# Substitutions in a minibinder against a Methanomicrobiaceae metal-binding protein

The target is a metal-binding protein from Methanomicrobiaceae, possibly a single domain of it.

Target sequence: MKNELVIEWKHVGRDIENTCERCGVTGRAVMDVVEQIHPILEEEGIAVRFVETVLENEAIADSNSILFNGVPLENLIEGMEVTSTPCASCSCITGQDNVECRAIEYNGERYESIPPELIARAALKALGLE

Starting binder: QNFFNLNVPSLWGLDPRSPEYRRKREEFRAIMFAALDELEREGASESPLQEVYLYARILLPGDEEELKREIRRHYERVKRRLRRRR

Co-folded model of the target and the binder:
Amino acid sequence: MKNELVIEWKHVGRDIENTCERCGVTGRAVMDVVEQIHPILEEEGIAVRFVETVLENEAIADSNSILFNGVPLENLIEGMEVTSTPCASCSCITGQDNVECRAIEYNGERYESIPPELIARAALKALGLE
Amino acid sequence: QNFFNLNVPSLWGLDPRSPEYRRKREEFRAIMFAALDELEREGASESPLQEVYLYARILLPGDEEELKREIRRHYERVKRRLRRRR
Repeated sequence: MKNELVIEWKHVGRDIENTCERCGVTGRAVMDVVEQIHPILEEEGIAVRFVETVLENEAIADSNSILFNGVPLENLIEGMEVTSTPCASCSCITGQDNVECRAIEYNGERYESIPPELIARAALKALGLE
Repeated sequence: QNFFNLNVPSLWGLDPRSPEYRRKREEFRAIMFAALDELEREGASESPLQEVYLYARILLPGDEEELKREIRRHYERVKRRLRRRR
């Protein structure tokens, strides 16, 4: 088991309060999960770090990505696929028409914002990687 | 040893007083107990046992303290039994 967990959230916009709607919801979920798991993992001798990476608008296809020790969430949970869906909120922020934003498909469900349980599951998977 | 894709139900975002929460809670408990019991039956080392217990602590909502204690007790019981088998 690893002794450090680095969770990186990548997004367009200046910060969690000045980003697209689905990114803002995801960023809050990541912070909530980090806050909950930090003391648990510290008890096990595992350091937890949260890194926020601001992307330029040209990299919007990568917005709302979450990486765990450098591994994307979708590579940690079997059967998860990345897709894209129309994103009016990002169209407003970027000033571009017909912007599509990252979404995840998993178990027949589509997630435009990543729920905290999936973030917690990915964190566990990342800790088990050798 | 990388273990395991425990297919536990999610309790996050559910009302703890709801029948749905109660059903999923019992399912979560049963899956965790079965995983610990399987590790005991296999004579597993302590590392996989510790990982299963970590899953329970990470995947349960922060306010679910009672189930965390139940799983901790079973984890400790299995750990003691495995140590006696050397």

All structures here are computer models, and every effect on binding is predicted from them, not measured.

## 1. Y55K

Y55, in the binder's second helix, rests against target L124. With lysine there, the design is predicted to bind better and becomes the running best. K55 still meets L124, probably through its hydrocarbon stem, so the ring seems dispensable. Binder E51 and L54 gain contact with target L129, and L54 also reaches target E44, while binder I58 leaves target I40 and L41.

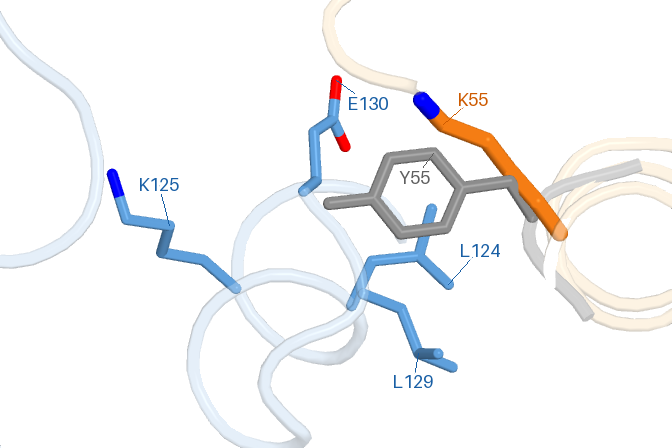
Y55K near target L124, K125, L129 and E130, with the old side chain in gray, the new one in orange and target residues in blue. The close-ups each come from a single predicted structure, whose polar contacts are dashed; the text counts only contacts that most of the models share.

## 2. L59F

Binder L59, a turn further along, also lies against target L124. The phenylalanine variant is predicted to bind much worse, and the model cannot place it reliably. Both side chains are hydrophobic, so shape is the likelier problem: a rigid ring may not fit where leucine does.

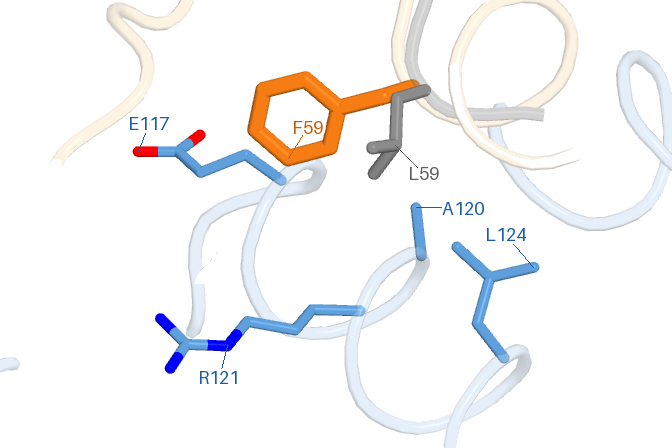
L59F beside target E117, A120, R121 and L124.

## 3. L60F/G62E

In the loop after helix 2, binder L60 grazes target Q36 and G62 makes a backbone hydrogen bond to it. Predicted binding is far worse for the pair, with no dependable docking arrangement. Extra bulk or the loss of glycine's flexibility could disturb the loop, but the two substitutions cannot be separated here.

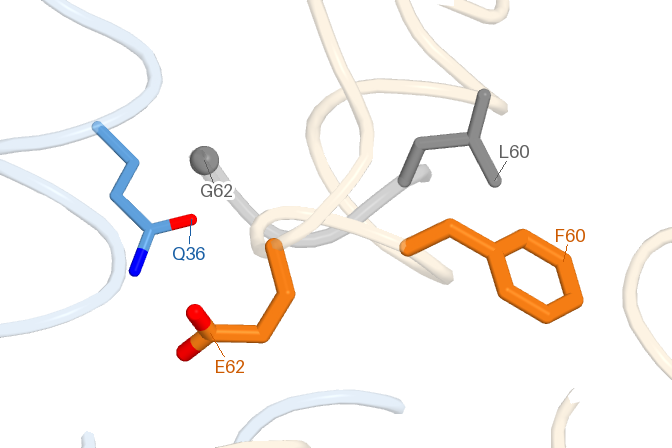
L60F/G62E near target Q36, with the variant overlaid on the earlier pose.

## 4. R57K

R57, in binder helix 2, leans on target I40 and forms a salt bridge with E43. Lysine leaves predicted binding about the same and is not adopted. K57 keeps both interactions and adds a backbone hydrogen bond to target Q36, while binder K55 reaches target L129. One long, positive side chain apparently substitutes for the other.

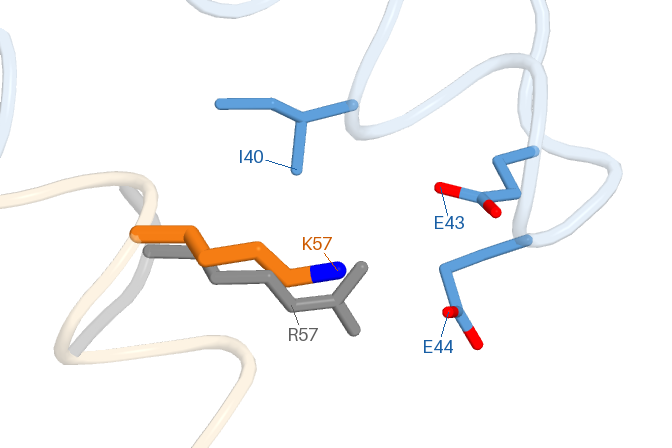
R57K with target I40, E43 and E44.

## 5. E51I

Binder E51, early in helix 2, touches target L129. The isoleucine variant is expected to bind much worse. A hydrophobic residue looks a natural partner for leucine, but this complex is too uncertain to read contacts from, and the drop goes unexplained.

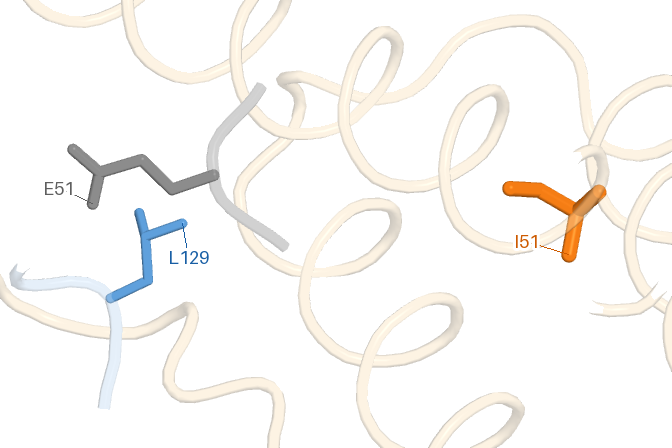
E51I near target L129, with the variant superimposed on the earlier pose.

## 6. N2E/L6E

Both positions are in the binder's N-terminal loop, where N2 has no lasting target contact and L6 only brushes target E130. This variant is predicted to bind better, and both substitutions join the running best.

Neither glutamate holds a stable contact, but helix 2 engages differently. Binder Q50 now hydrogen-bonds to target E44, including its backbone, and binder Y53 settles against the same residue. The binder gives up L54's contact with L129, R57's salt bridge to E43 and G62's hydrogen bond to Q36. The benefit looks indirect and cannot be assigned to either substitution from this variant.

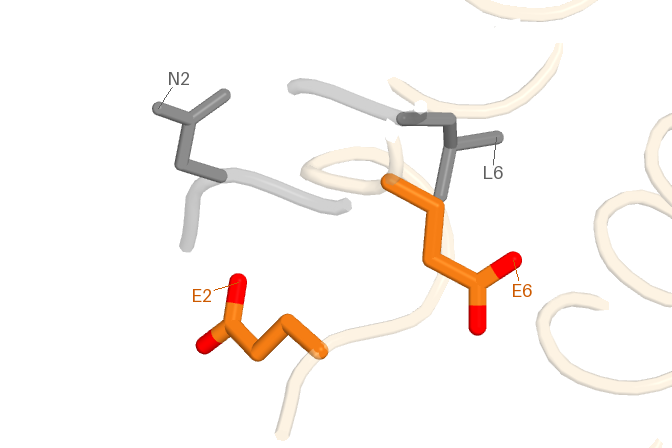
N2E/L6E with the old binder overlaid on the new pose and no target residue close enough to draw.

## 7. G62A

Binder G62 now only skims target Q36. Adding a methyl group gives a design predicted to bind far worse. A62 makes a backbone hydrogen bond to Q36, binder K55 bonds to the backbone of target E130, and R57 regains its salt bridge. However, the binder shifts, and its Q50 and Y53 lose their hold on target E44. The loop may need a conformation that glycine adopts most easily, which would also fit the L60F/G62E result.

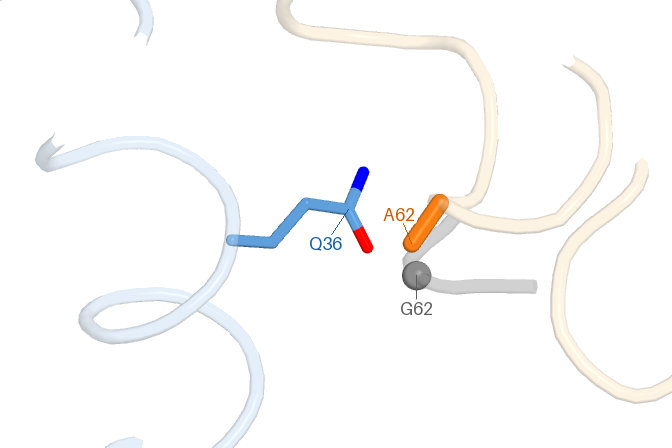
G62A next to target Q36.

## 8. L54K

Binder L54 sits in helix 2 against target M1, L41 and E44. Lysine makes predicted binding much worse. Of these partners K54 retains only E44, the pose moves, and binder Q50 loses its hydrogen bonds to E44. The hydrophobic patch at M1 and L41 probably accommodates a charge poorly, even with an acid nearby.

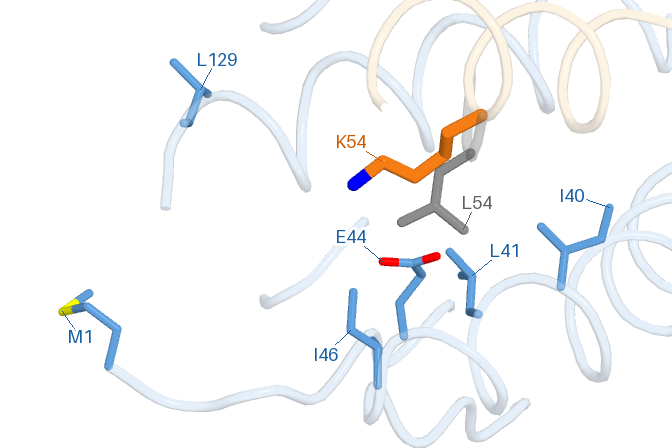
L54K among target M1, I40, L41, E44, I46 and L129.

## 9. E51K

This substitution reverses the charge of binder E51, which lies against target L129. The variant is predicted to bind worse. K51 still touches L129, so the direct contact does not explain it. A few contacts return elsewhere, but binder Q50 loses its bond to the backbone of target E44, Y53 leaves E44, and I58 leaves target A120. Those losses may be the real cost.

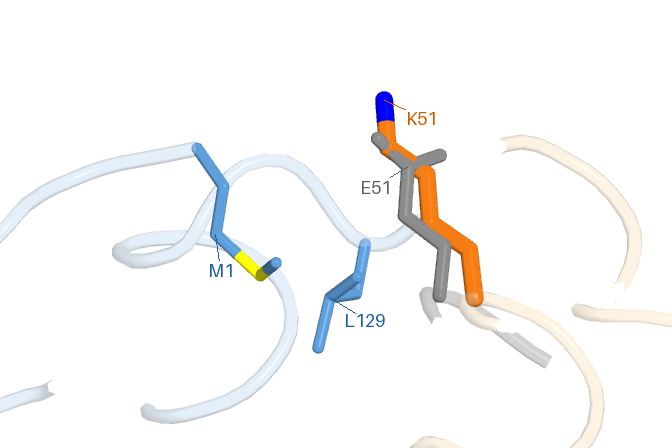
E51K with target M1 and L129.

## 10. R57Q

Binder R57 currently contacts target I40, without its earlier salt bridge. With glutamine, the design is predicted to bind much better and takes over as the running best. Q57 keeps the I40 contact, while binder W12 loses target V33 and binder K68 loses a hydrogen bond to target Q36. No new contact accounts for the gain. Perhaps a shorter, neutral side chain suits I40 better than a long, charged one, consistent with lysine offering no improvement.

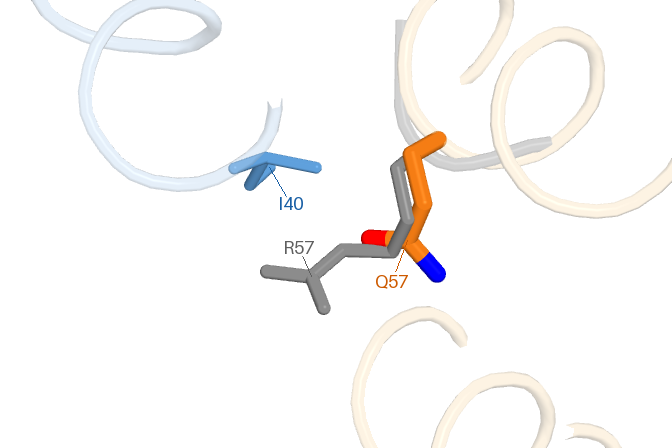
R57Q against target I40.

## 11. E51H/Y53I

Binder E51 now touches target M1 as well as L129, and Y53 lies against target E44. Together the substitutions are expected to bind far worse. H51 keeps only L129, I53 has no persistent partner, and the binder moves. Its Q50 loses M1 and the E44 backbone bond, L54 loses target L41, and E2 ends up near the like-charged target E78. Losing the tyrosine's broad face is a plausible cause, though H51 may contribute.

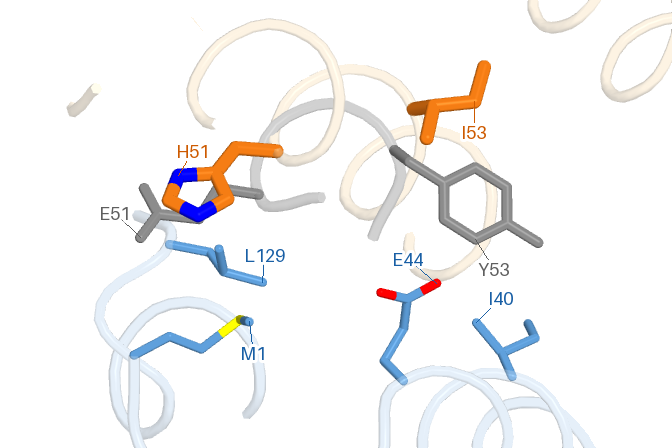
E51H/Y53I with target M1, I40, E44 and L129.

## 12. E6D/Q50N

Binder E6 has no regular partner, whereas Q50 touches target M1 and hydrogen-bonds to E44, including its backbone. Shortening both side chains makes predicted binding much worse. D6 just grazes target R121. N50 still bonds to E44 but misses its backbone and M1, and binder E51, Y53 and L54 lose contacts too. Insufficient reach at position 50 is a reasonable guess, although the pair does not isolate it.

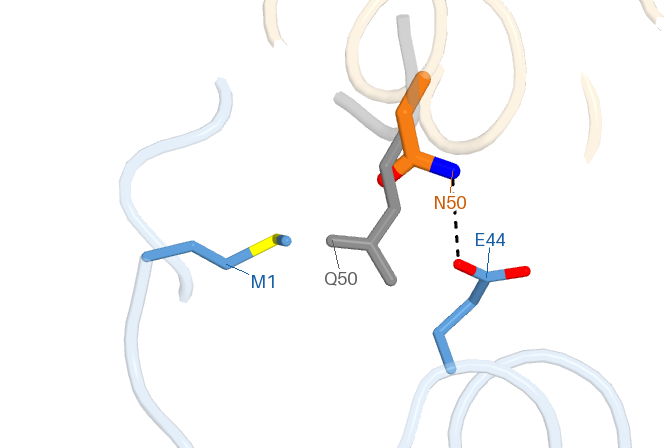
Q50N beside target M1 and E44.

## 13. Q50D

Here binder Q50, with its links to target M1 and E44, is changed alone. The aspartate variant is predicted to bind far worse. D50 loses those links and puts a negative charge near E44, and binder Y53 also lets go of E44. Aspartate is shorter and lacks glutamine's hydrogen-bond-donating amide, so lost bonding and repulsion probably act together. New backbone bonds from binder L60 and G62 to target Q36 do not compensate.

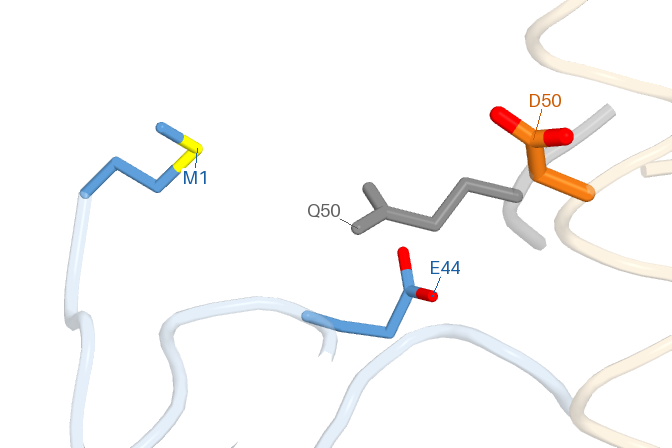
Q50D beside target M1 and E44.

## 14. E2N

In the running best, binder E2 touches and hydrogen-bonds to target N107. Restoring asparagine leaves predicted binding essentially unchanged, and E2 stays. N2 makes no consistent contact, so the N107 bond seems to add little. This hints that L6E mattered more in variant 6, though the background has since changed.

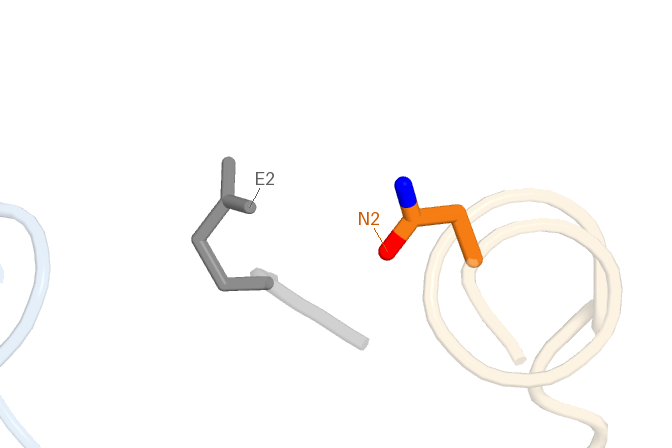
E2N with the old binder overlaid on the new pose and no target residue within drawing range.

## 15. E51K

Lysine again replaces binder E51, which contacts target M1 and L129, this time with Q57 present. The design is predicted to bind about as well and is not adopted. K51 keeps both contacts, presumably through its aliphatic stem. R57Q is the only difference from variant 9, so it may have made the interface more tolerant.

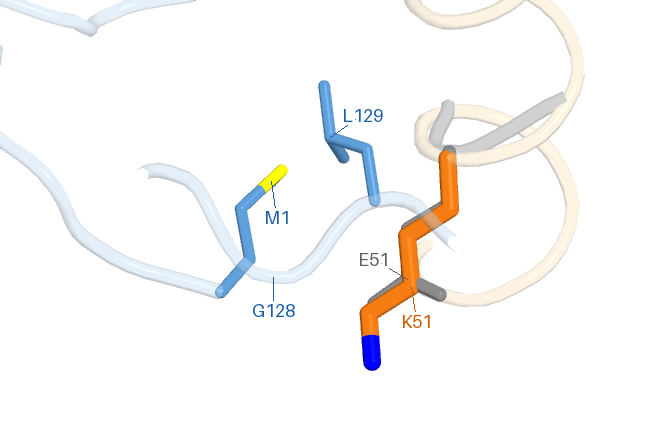
E51K with target M1, G128 and L129.

## 16. W12N/Q50Y

W12, in the binder's N-terminal loop, covers target P116, E117 and A120, while Q50 holds M1 and E44. Predicted binding is much worse, and the pose changes. N12 reaches only E117. Y50 touches and bonds to E44 but loses its backbone and M1, and binder Y53 and L54 lose target E44 and L41 respectively. Removing the large indole or crowding position 50 could each be responsible.

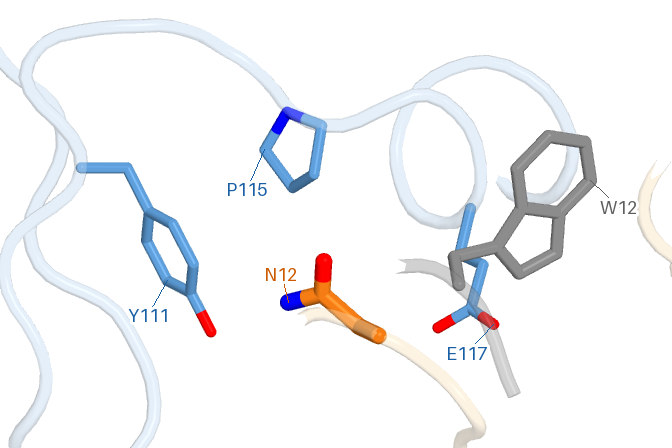
W12N near target Y111, P115 and E117, with the old binder overlaid on the new pose.

## 17. E51I

Isoleucine is now tried in the current background, where binder E51 meets target M1 and L129. Predicted binding hardly changes, and E51 remains. I51 keeps L129 but not M1. The contrast with variant 5 suggests that this position's tolerance depends on the rest of the binder, which has since acquired N2E/L6E/R57Q.

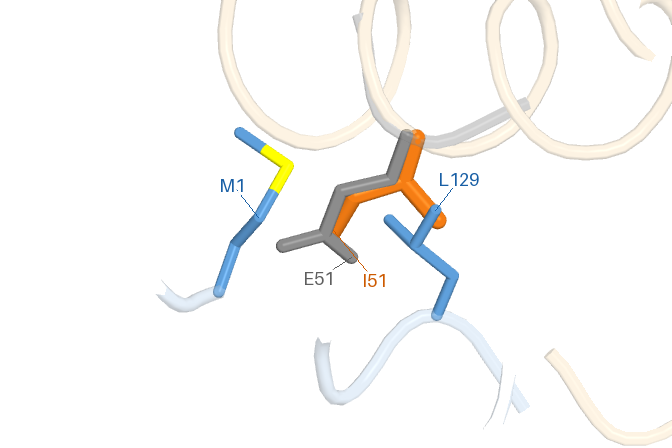
E51I with target M1 and L129.

## 18. Y53H

Binder Y53 rests against target E44. With histidine, the design is predicted to bind worse. H53 only brushes E44, and the binder loses the W12–A120, E51–M1 and L54–L41 contacts, although W12 regains target V33. The smaller ring probably supports this end of the helix less well, in line with the contact lost by I53.

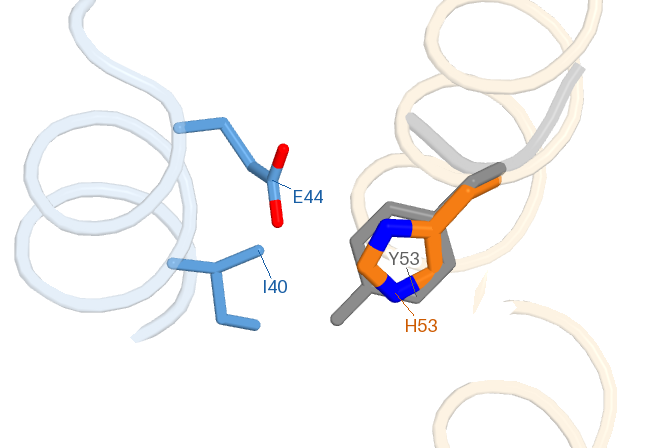
Y53H near target I40 and E44.

## The final design

The best design overall carries N2E/L6E/Y55K/R57Q. It is predicted to bind much better than the start, and its interface is modelled with confidence.

Final binder: QEFFNENVPSLWGLDPRSPEYRRKREEFRAIMFAALDELEREGASESPLQEVYLKAQILLPGDEEELKREIRRHYERVKRRLRRRR

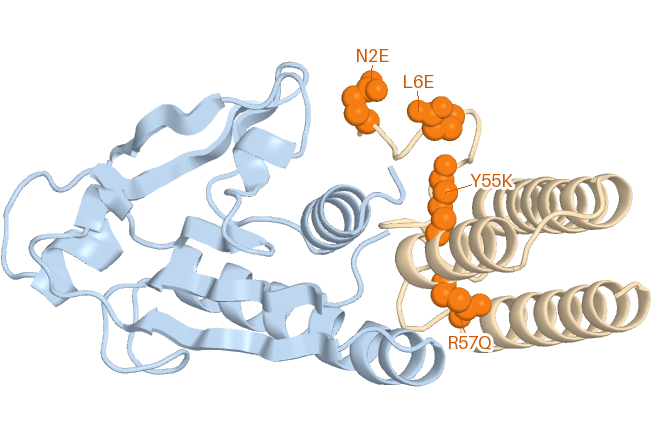
The final complex, with the target in pale blue, the binder in pale orange and side chains that differ from the start as orange spheres.

## What this target wants

The predictions favor a binder helix that engages target E44 while covering the hydrophobic surface beside it. On the binder, that means glutamine at 50 for hydrogen bonding, a large aromatic ring at 53, and leucine at 54 against target M1 and L41. Neutral glutamine is favored at 57, over target I40. Binder K55, I58 and L59 cover target L124, with lysine preferred to tyrosine at 55.

Binder W12 spans target P116, E117 and A120 and looks worth keeping, though it was never changed alone. Binder F4 and S10 also meet target E117, and in the third helix R72 pairs with target E43 and Y75 bonds to E44. These last four are untested.

The models argue against an acid at binder position 50, a positive charge at 54, smaller residues at 53, phenylalanine at 59 and replacing G62. Positions 2 and 51 appear more forgiving, but 51 only in the final background. Extra hydrogen bonds to target Q36 do not make up for a weakened hold on E44.